# Side-chain substitutions in a nanobody against FlgD

The nanobody covered a patch of the basal-body rod modification protein FlgD, from Gammaproteobacteria, where β-strands met exposed loops. The strands offered tyrosine rings and small side chains, while the loops offered a methionine, acidic groups and accessible backbone.

Target sequence: MINLNALTGSGVTQQSEQKSAPGEIGQEDFLRLMVAQLRNQDPFSPMDSGEFLSQIAQLTTATGIQGLQQSFEQFTANIRADQALQAASLIGRTVVVESEVGYLTSDGSLTGMLQLPVRAGDVKVAIYAMNGELVQEIALGQLEPGEIDFEWDGKNAQGKAMPPGNYYMVASAVIDGQAWSVPTYVTAEVQSVALGKGGNAPRLSLAGLGEVDLTAVSKVR

Starting nanobody: QVQLQESGGGLVQPGGSLRLSCAASGSNPNMLIAGWYRQVPGKERELVATIVSGGFTDFADSARGRFTISRGNAKNTVYLQMNNLKPEDTAVYYCWSINSPTDPDMTWGQGTQVTVSS

Predicted structure:
Amino acid sequence: MINLNALTGSGVTQQSEQKSAPGEIGQEDFLRLMVAQLRNQDPFSPMDSGEFLSQIAQLTTATGIQGLQQSFEQFTANIRADQALQAASLIGRTVVVESEVGYLTSDGSLTGMLQLPVRAGDVKVAIYAMNGELVQEIALGQLEPGEIDFEWDGKNAQGKAMPPGNYYMVASAVIDGQAWSVPTYVTAEVQSVALGKGGNAPRLSLAGLGEVDLTAVSKVR
Amino acid sequence: QVQLQESGGGLVQPGGSLRLSCAASGSNPNMLIAGWYRQVPGKERELVATIVSGGFTDFADSARGRFTISRGNAKNTVYLQMNNLKPEDTAVYYCWSINSPTDPDMTWGQGTQVTVSS
């Protein structure tokens, strides 16, 4: 218990009931402690006023930091609860996520999307098997800026159907005579939501793609 | 133009761990897709693990749960952490990568021996 301004010296030891609002050791209490300290300073045991004030300032700062930490924790919890409600509303919906991996269904298709910021030539998507072998190239040609959907029919360059499962996508485009990598996006149905705690965002379980963070969703369809 | 150099192989007792490294060098050492194969003498190479530039990883069933694959910070290096090693994991381990969006050819390392025996 550190006393300042309004409460110092040999005077009354005042105890107020503890408040539930940390960081509320107010300026009134500080001033009261300081005044009491100044009025009751014993010439045989003078207190260093600078050291006393420094200790009170440190206590006030520490109390404020604790209050801020508690407010931040509550703010974070409220954000997570709101995120959980938003995530739960996605169950059964189709979302768009950035992914280098797409899932080829047993029905024989893999769909995805590109986002082109500028007009680009020689746009293509290379499809690789898990073992690193090139399976197919999807040539999209010259395209205007925007969202571009693409689909792979699940067949290799010889027309043979490939097994269902994960395939890697590498998209490229030519802009001003140079090849650039282009991010790929996929759509997937949300099957379930896992609620996160302790700083973790909710996670979505996507059909064929496993779990992703809610923050990885770029679009809901 | 990209060359891959593996390191970290050696002799280890069953239940032990090793960390393999693969460093890419050359004029364009992007590792868009990279991974590890292994080969037991007299057998075909088999896939162990794959990592893509965005961080997605995949594993063969024999490695899942025991091995992890990762990238070095801001470097063209891929690591394979192998835990709980078994005698069946004895093989030459090869790093591979796809290094350009316009060149589908895999680049291979020279291999590093891993031996698991008591």
């Amino acid at each position: 218990m550190i006393n300042l301004n309004a409460l110092t010296g040999s005077g009354v030891t005042q105890q107020s009931e503890q408040k539930s609002a940390p960081g509320e050791i107010g300026q009134e209490d500080f001033l009261r402690l300081m005044v009491a300290q100044l009025r009751n300073q014993d010439p045989f045991s003078p207190m260093d006023s600078g050291e006393f004030l420094s200790q009170i300032a440190q206590l006030t700062t520490a109390t404020g930091i604790q209050g801020l930490q508690q407010s931040f924790e509550q703010f974070t919890a409220n954000i997570r609860a709101d995120q959980a409600l938003q995530a739960a509303s996605l169950i059964g919906r189709t979302v768009v996520v950035e992914s280098e991996v797409g899932y080829l269904t047993s029905d024989g298709s893999l769909t995805g999307m590109l986002q082109l910021p500028v007009r680009a030539g020689d746009v293509k998507v290379a499809i690789y098997a898990m073992n690193g072998e090139l399976v197919q190239e999807i040539a999209l040609g010259q395209l205007e800026p925007g969202e571009i959907d693409f689909e792979w029919d699940g067949k290799n360059a010889q027309g043979k159907a490939m097994p269902p499962g994960n395939y890697y996508m590498v998209a490229s485009a030519v802009i001003d005579g140079q090849a650039w990598s282009v991010p790929t996006y996929v759509t997937a149905e949300v099957q379930s939501v896992a609620l996160g705690k302790g700083g973790n965002a909710p996670r979505l379980s996507l059909a064929g793609l496993g779990e992703v963070d809610l923050t990885a969703v770029s679009k809901v369809r | 133009q990209v060359q891959l150099q593996e390191s970290g192989g050696g002799l280890v007792q069953p239940g032990g761990s090793l960390r393999l490294s693969c460093a890419a060098s050359g004029s364009n050492p992007n590792m868009l897709i990279a991974g590890w194969y292994r080969q037991v003498p007299g057998k075909e190479r088999e896939l162990v693990a794959t990592i893509v530039s965005g961080g997605f990883t995949d594993f063969a069933d024999s490695a899942r749960g025991r091995f992890t694959i990762s990238r070095g910070n801001a470097k063209n290096t891929v690591y394979l952490q192998m835990n709980n090693l078994k005698p069946e994991d004895t093989a030459v381990y090869y790093c591979w990568s796809i290094n350009s969006p316009t060149d589908p050819d895999m680049t291979w390392g020279q291999g590093t021996q891993v031996t698991v025996s008591s």

All structures, and all verdicts on whether binding rose, fell or held, were computed rather than measured. Numbering ran sequentially along each chain, without an antibody scheme.

At the start, the binder's CDR2 lay against target Glu100, Val101 and Tyr168, while CDR1, CDR3 and part of the framework met the target's stretch from Tyr128 to Leu134. Each trial altered the template, meaning the best design so far, and was compared with it.

## Trial 1: V52I

Next to the template, the V52I variant was predicted to bind worse. In CDR2, Val52 had rested against target Glu100 and Tyr168, and isoleucine reached Val101 as well. The added contact brought no benefit, perhaps because the extra carbon fitted awkwardly. The starting design remained the template.

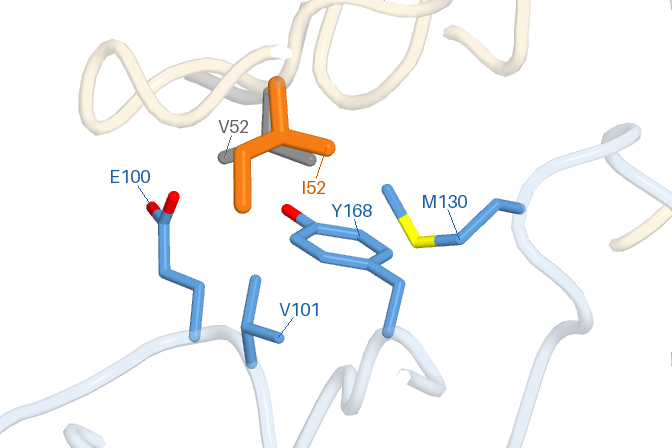
V52I, with the old side chain in gray, the new one in orange and target Glu100, Val101, Met130 and Tyr168 in blue. Each close-up shows one of several predicted models, with close polar atoms joined by dashes; some don't hold up in repeat predictions, and the text doesn't count them.

## Trial 2: G54R/G55Y

When G54R/G55Y was made, predicted binding fell sharply. The backbone of CDR2 Gly54 had hydrogen-bonded to target Glu100, which Gly55 only grazed. Neither new residue held a lasting contact, and binder Ser53 also lost its bond to Glu100. Glycine permits backbone angles that other residues resist, so the pair may have distorted this turn.

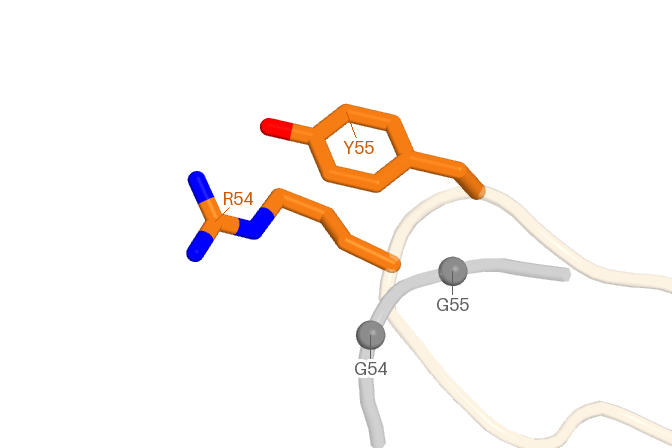
G54R/G55Y, with the old binder laid onto the new pose and no target residue near enough to draw.

## Trial 3: S53K/M106R

Given S53K/M106R, the model expected improved binding. In CDR3, Met106 had simply leaned on target Gly132. Arginine kept that contact, hydrogen-bonded to the backbone of target Asn131 and formed a salt bridge with Glu133. In CDR2, Lys53 gave up serine's hydrogen bond to target Glu100. Elsewhere, binder Pro101 reached target Ser172, and binder Tyr37 lost its bond to the Asn131 backbone.

The long, positively charged arginine plausibly suited this acidic loop, although the trial did not separate the substitutions. Both were carried forward as the new template.

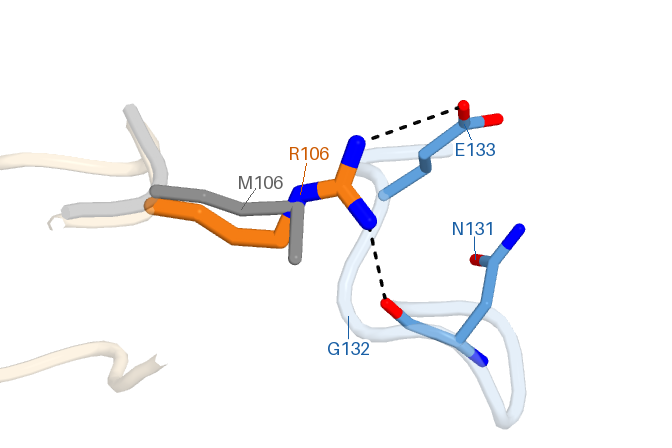
M106R beside target Asn131, Gly132 and Glu133.

## Trial 4: L32N/P104W

Compared with the new template, L32N/P104W was predicted to bind about equally well. In CDR3, Pro104 had touched target Tyr128 and Leu134. Tryptophan instead spread over target Lys124, Ala126, Val170 and Ser172, and its backbone hydrogen-bonded to Tyr128. However, binder Pro101 left Ser172, and CDR1 Asn32 lacked leucine's faint contact with Val170. Gains and losses may have cancelled, and neither substitution was kept.

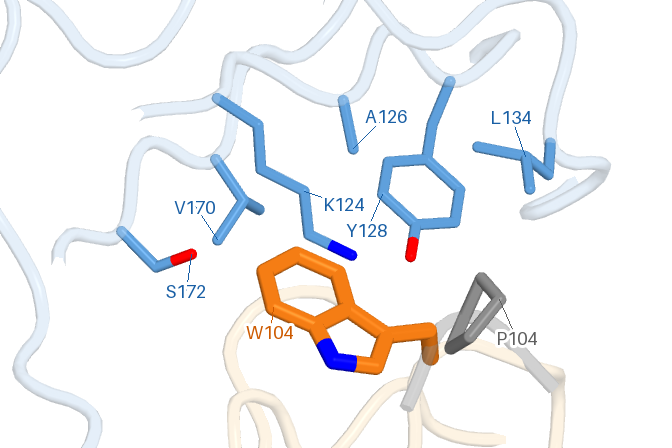
P104W among target Lys124, Ala126, Tyr128, Leu134, Val170 and Ser172.

## Trial 5: F56R/F59T

With F56R/F59T in CDR2, modelled binding stayed about level. Binder Phe56 had lain against target Val101, Asn166 and Tyr168. Arginine retained Val101 and turned to target Leu209, touching it and hydrogen-bonding to its backbone, which may have offset the lost ring. Binder Thr59 dropped a marginal contact with target Met130. The template was unchanged.

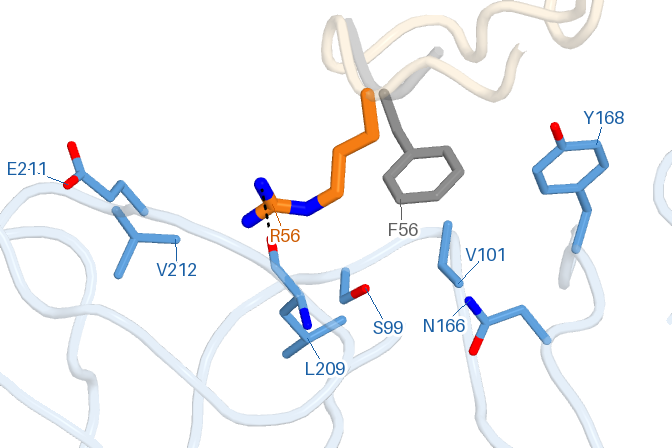
F56R with target residues including Val101, Asn166, Tyr168 and Leu209.

## Trial 6: L32T/T50L

For L32T/T50L, the model expected greatly diminished binding and could not place the binder reliably. CDR2 Thr50 had hydrogen-bonded to the backbone of target Met130 and touched Tyr168, whereas CDR1 Leu32 only brushed target Val170. Leucine at position 50 is bulkier and has no hydroxyl, making it the likelier culprit, though neither substitution was tested alone.

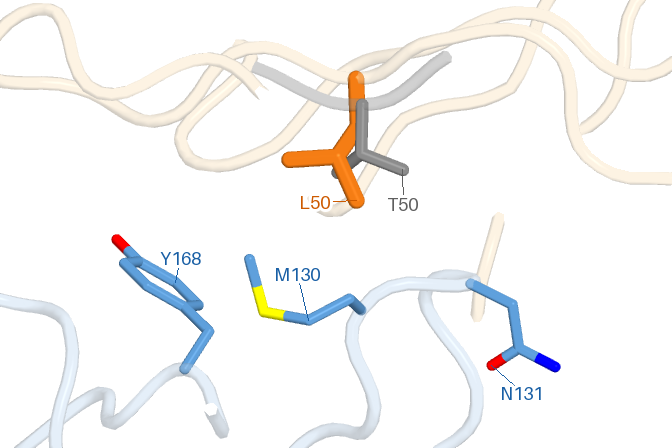
T50L near target Met130, Asn131 and Tyr168.

## Trial 7: V52I

Against the S53K/M106R template, V52I was again predicted to bind worse. Binder Val52 now touched only target Tyr168, and isoleucine added Glu100. The same result in both backgrounds suggested that the smaller valine fitted better beside the ring and the acidic side chain.

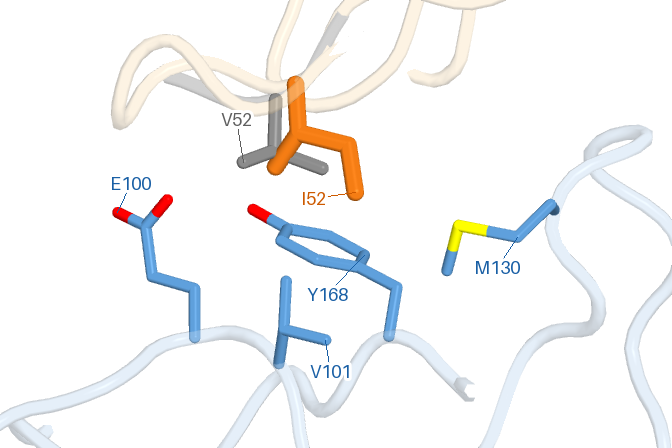
V52I beside target Glu100, Val101, Met130 and Tyr168.

## Trial 8: P101S/R106E

Making P101S/R106E in CDR3 sent predicted binding far down, leaving no trustworthy model of the complex. Binder Pro101 had rested on target Ser172 and Ser181, and binder Arg106 had paired with target Glu133. Glutamate probably turned that attraction into repulsion, while removing proline may also have loosened the loop.

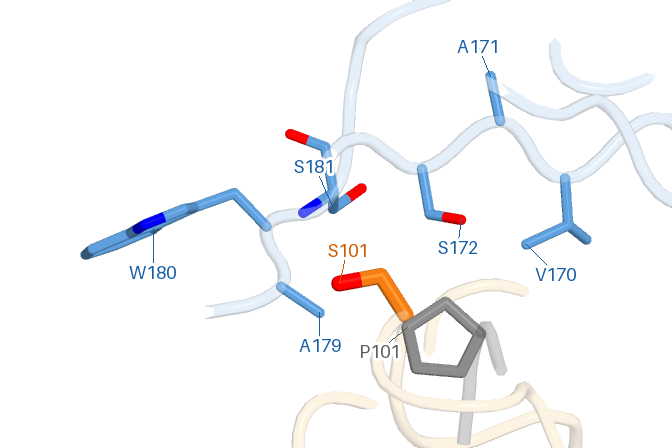
P101S with target residues including Val170, Ser172, Ala179 and Ser181.

## Trial 9: I33Q

Given I33Q, the model expected essentially unaltered binding. CDR1 Ile33 had contacted target Tyr128 and Tyr168. Glutamine kept Tyr168 and exchanged Tyr128 for hydrogen bonds to the backbone of target Ala129 and Met130.

Nearby, the backbone of binder Leu32 gained a bond to Tyr168, binder Thr50 and Phe56 shifted their packing from Tyr168 to Met130, and binder Leu47 left Met130. Polar groups must shed water to enter an interface, so the new bonds may only have repaid that cost. The substitution was not kept.

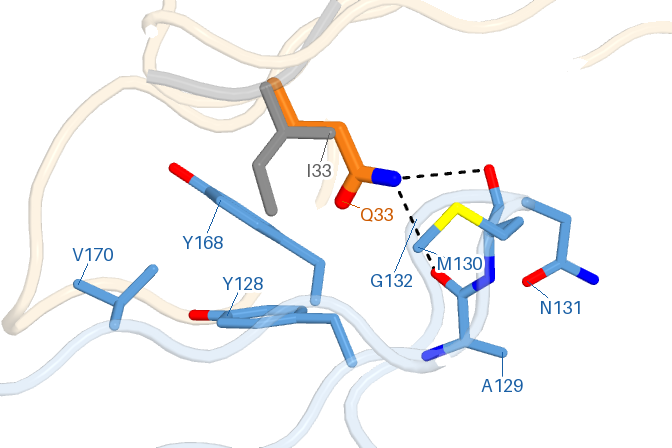
I33Q beside target Tyr128 through Gly132, Tyr168 and Val170.

## Trial 10: I98R/R106Q

Next to the template, I98R/R106Q was predicted to bind far worse. In CDR3, Arg98 preserved isoleucine's contact with target Tyr128 and added packing and a hydrogen bond at the Gly132 backbone. Binder Gln106 still engaged target Asn131 and Gly132 but lacked the salt bridge to Glu133.

Binder Ile33, Phe56 and Pro101 also parted from target Tyr128, Tyr168 and Ser172, respectively, with Phe56 moving onto Met130. An arginine at position 98 apparently could not stand in for one at 106, and may have been disruptive itself.

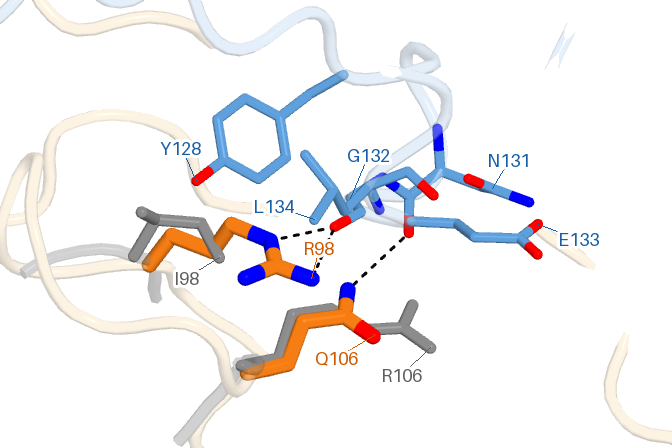
I98R/R106Q facing target Tyr128 and Asn131 through Leu134.

## Trial 11: I33L/K53S

When I33L/K53S was made, computed binding hardly moved. Binder Leu33 kept target Tyr168 but lost Tyr128, while the restored Ser53 regained its hydrogen bond to target Glu100. Unless these effects masked each other, lysine had contributed little in trial 3. The template stood.

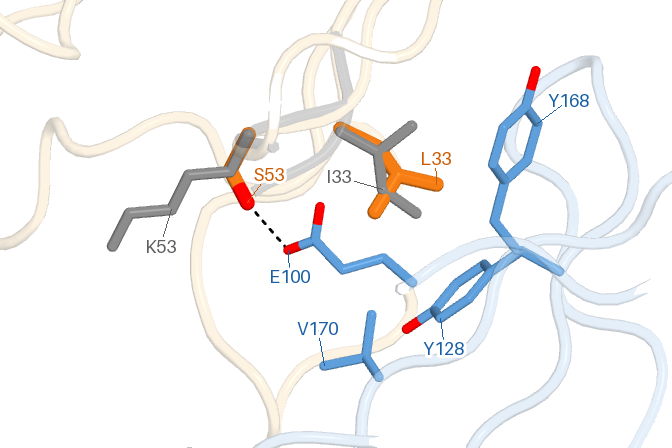
I33L/K53S with target Glu100, Tyr128, Tyr168 and Val170.

## Trial 12: V52I/F56M

With V52I/F56M in CDR2, the model expected diminished binding. Binder Ile52 again added target Glu100 to its Tyr168 contact. Binder Met56 held target Val101 but lost the ring's contacts with Asn166 and Tyr168. Because V52I alone had been unfavorable, methionine could not be assigned the blame.

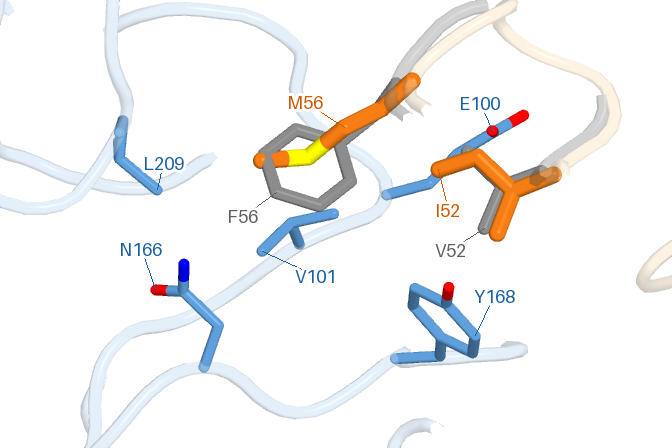
V52I/F56M near target Glu100, Val101, Asn166, Tyr168 and Leu209.

## Trial 13: D58T/T102V

Relative to the template, D58T/T102V was predicted to bind about as well. CDR2 Thr58 lay against target Met130 as aspartate had, and CDR3 Val102, like threonine, only skimmed target Ser172 and Ala179. Neither the lost charge nor the lost hydroxyl seemed important, and the pair was not adopted.

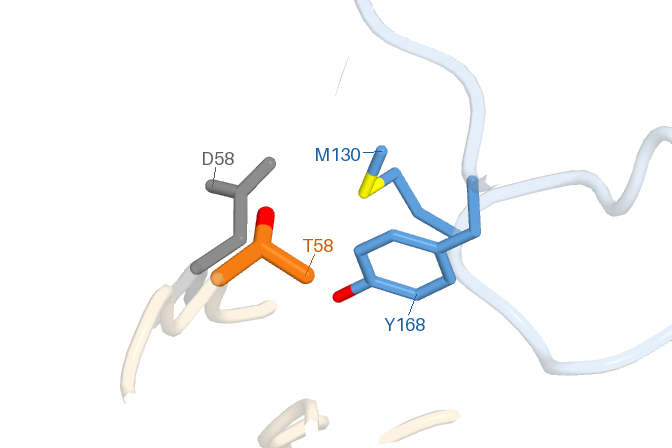
D58T beside target Met130 and Tyr168.

## Trial 14: R106T

Making R106T lowered predicted binding steeply, and no dependable pose emerged. This substitution isolated the importance of CDR3 Arg106. Threonine is uncharged, so it could not form the salt bridge with target Glu133, and it was probably too short to reach the Asn131 backbone.

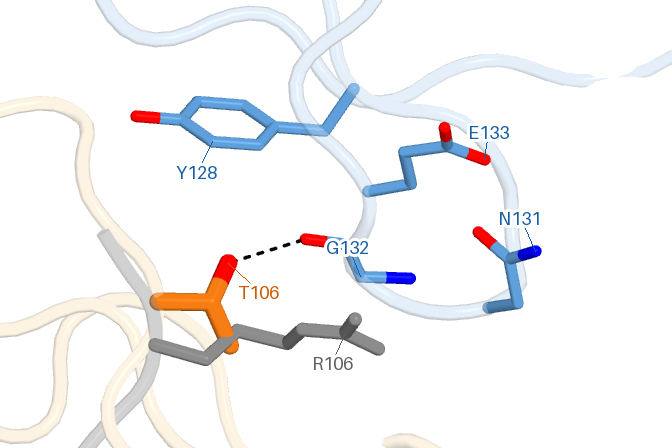
R106T with target Tyr128, Asn131, Gly132 and Glu133.

## Trial 15: P101E

Given P101E, the model expected much the same binding. In CDR3, glutamate kept proline's contact with target Ser181 and traded Ser172 for Val170. Binder Thr50 and Phe56 gained packing with target Met130, and Phe56 left target Tyr168. Proline stayed in the template but appeared replaceable, which pointed toward R106E as the main problem in trial 8.

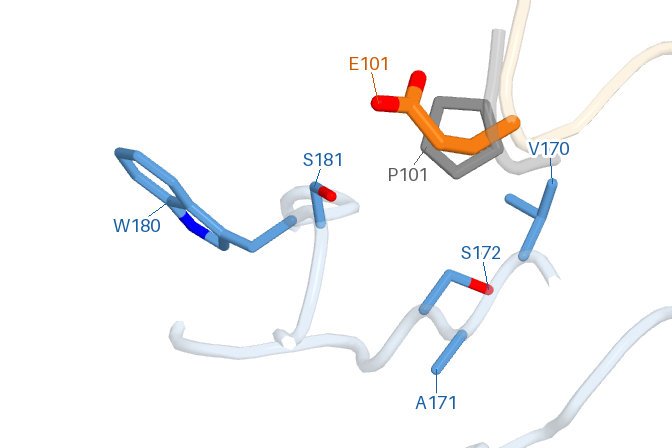
P101E near target Val170, Ala171, Ser172, Trp180 and Ser181.

## Trial 16: W96T

Next to the template, W96T was predicted to bind far worse, and its placement on the target was uncertain. CDR3 Trp96 had lain against target Asn131 and Gly132. A broad, flat ring can cover the exposed backbone around a glycine, and threonine presumably left a gap there.

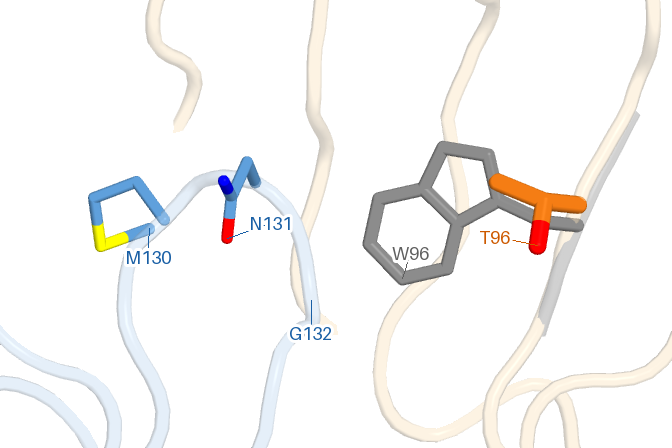
W96T facing target Met130, Asn131 and Gly132.

## Trial 17: I33M

When I33M was made in CDR1, predicted binding went up. Methionine retained isoleucine's contacts with target Tyr128 and Tyr168 and extended to Met130 and Gly132. Binder Leu32 gained packing and a backbone hydrogen bond with Tyr168. Binder Thr50 shifted from Tyr168 to Met130, while binder Leu47 left Met130 and Phe56 left Tyr168.

Glutamine had caused a similar rearrangement without benefit. The advantage therefore probably came from a flexible, nonpolar chain that reached the loop while holding both tyrosines, which neither glutamine nor leucine had done. I33M joined the template.

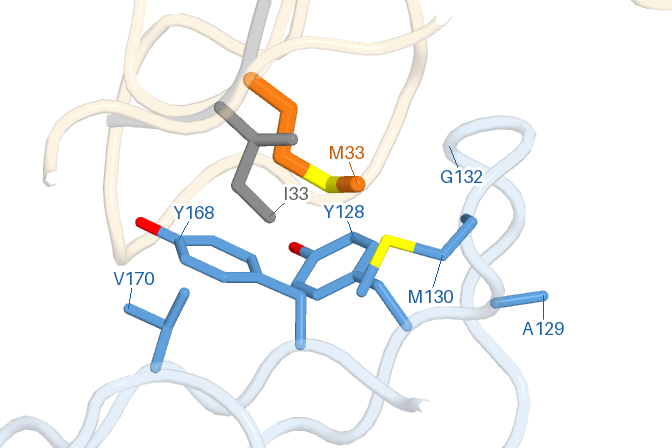
I33M among target Tyr128, Ala129, Met130, Gly132, Tyr168 and Val170.

## Trial 18: G54I/F56M

For G54I/F56M, the model expected much weaker binding. In CDR2, Ile54 merely touched target Glu100, where glycine had made a backbone hydrogen bond, and binder Lys53 also settled against Glu100. Binder Met56 kept target Val101 but exchanged Met130 and Asn166 for Leu209. As in trial 2, replacing Gly54 accompanied a large predicted loss, suggesting a need for glycine, although it was never changed alone.

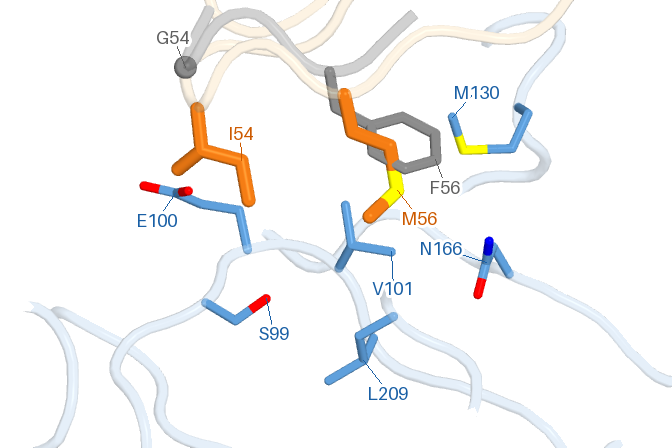
G54I/F56M with target residues including Glu100, Val101, Met130, Asn166 and Leu209.

## The resulting design

The best design was the template from trial 17, carrying I33M/S53K/M106R. It was predicted to bind far better than the starting nanobody, and its interface was modelled with confidence.

Final sequence: QVQLQESGGGLVQPGGSLRLSCAASGSNPNMLMAGWYRQVPGKERELVATIVKGGFTDFADSARGRFTISRGNAKNTVYLQMNNLKPEDTAVYYCWSINSPTDPDRTWGQGTQVTVSS

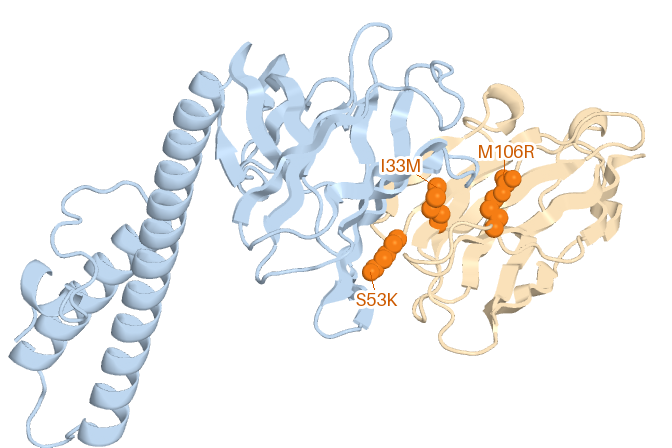
The whole final complex, with the target in pale blue, the binder in pale orange and the I33M/S53K/M106R side chains as orange spheres.

## What FlgD wanted from a binder

The predictions favored a binder that enclosed the target loop from Met130 to Glu133. This called for a long, positive arginine at binder position 106 opposite Glu133, a broad tryptophan at 96 against Asn131 and Gly132, and a flexible, nonpolar methionine at 33 linking the loop to target Tyr128 and Tyr168.

In CDR2, they favored valine over isoleucine at 52. Paired substitutions suggested, less firmly, a small hydroxyl-bearing side chain at 50 for the target's Met130 backbone and glycine at 54 for its Glu100. Binder positions 53, 56, 58, 59, 101, 102 and 104 each accepted some change.

The predictions argued against removing or reversing the charge at 106, shrinking Trp96, or adding bulk at 50, 52 and 54, even where a larger side chain touched more of the target.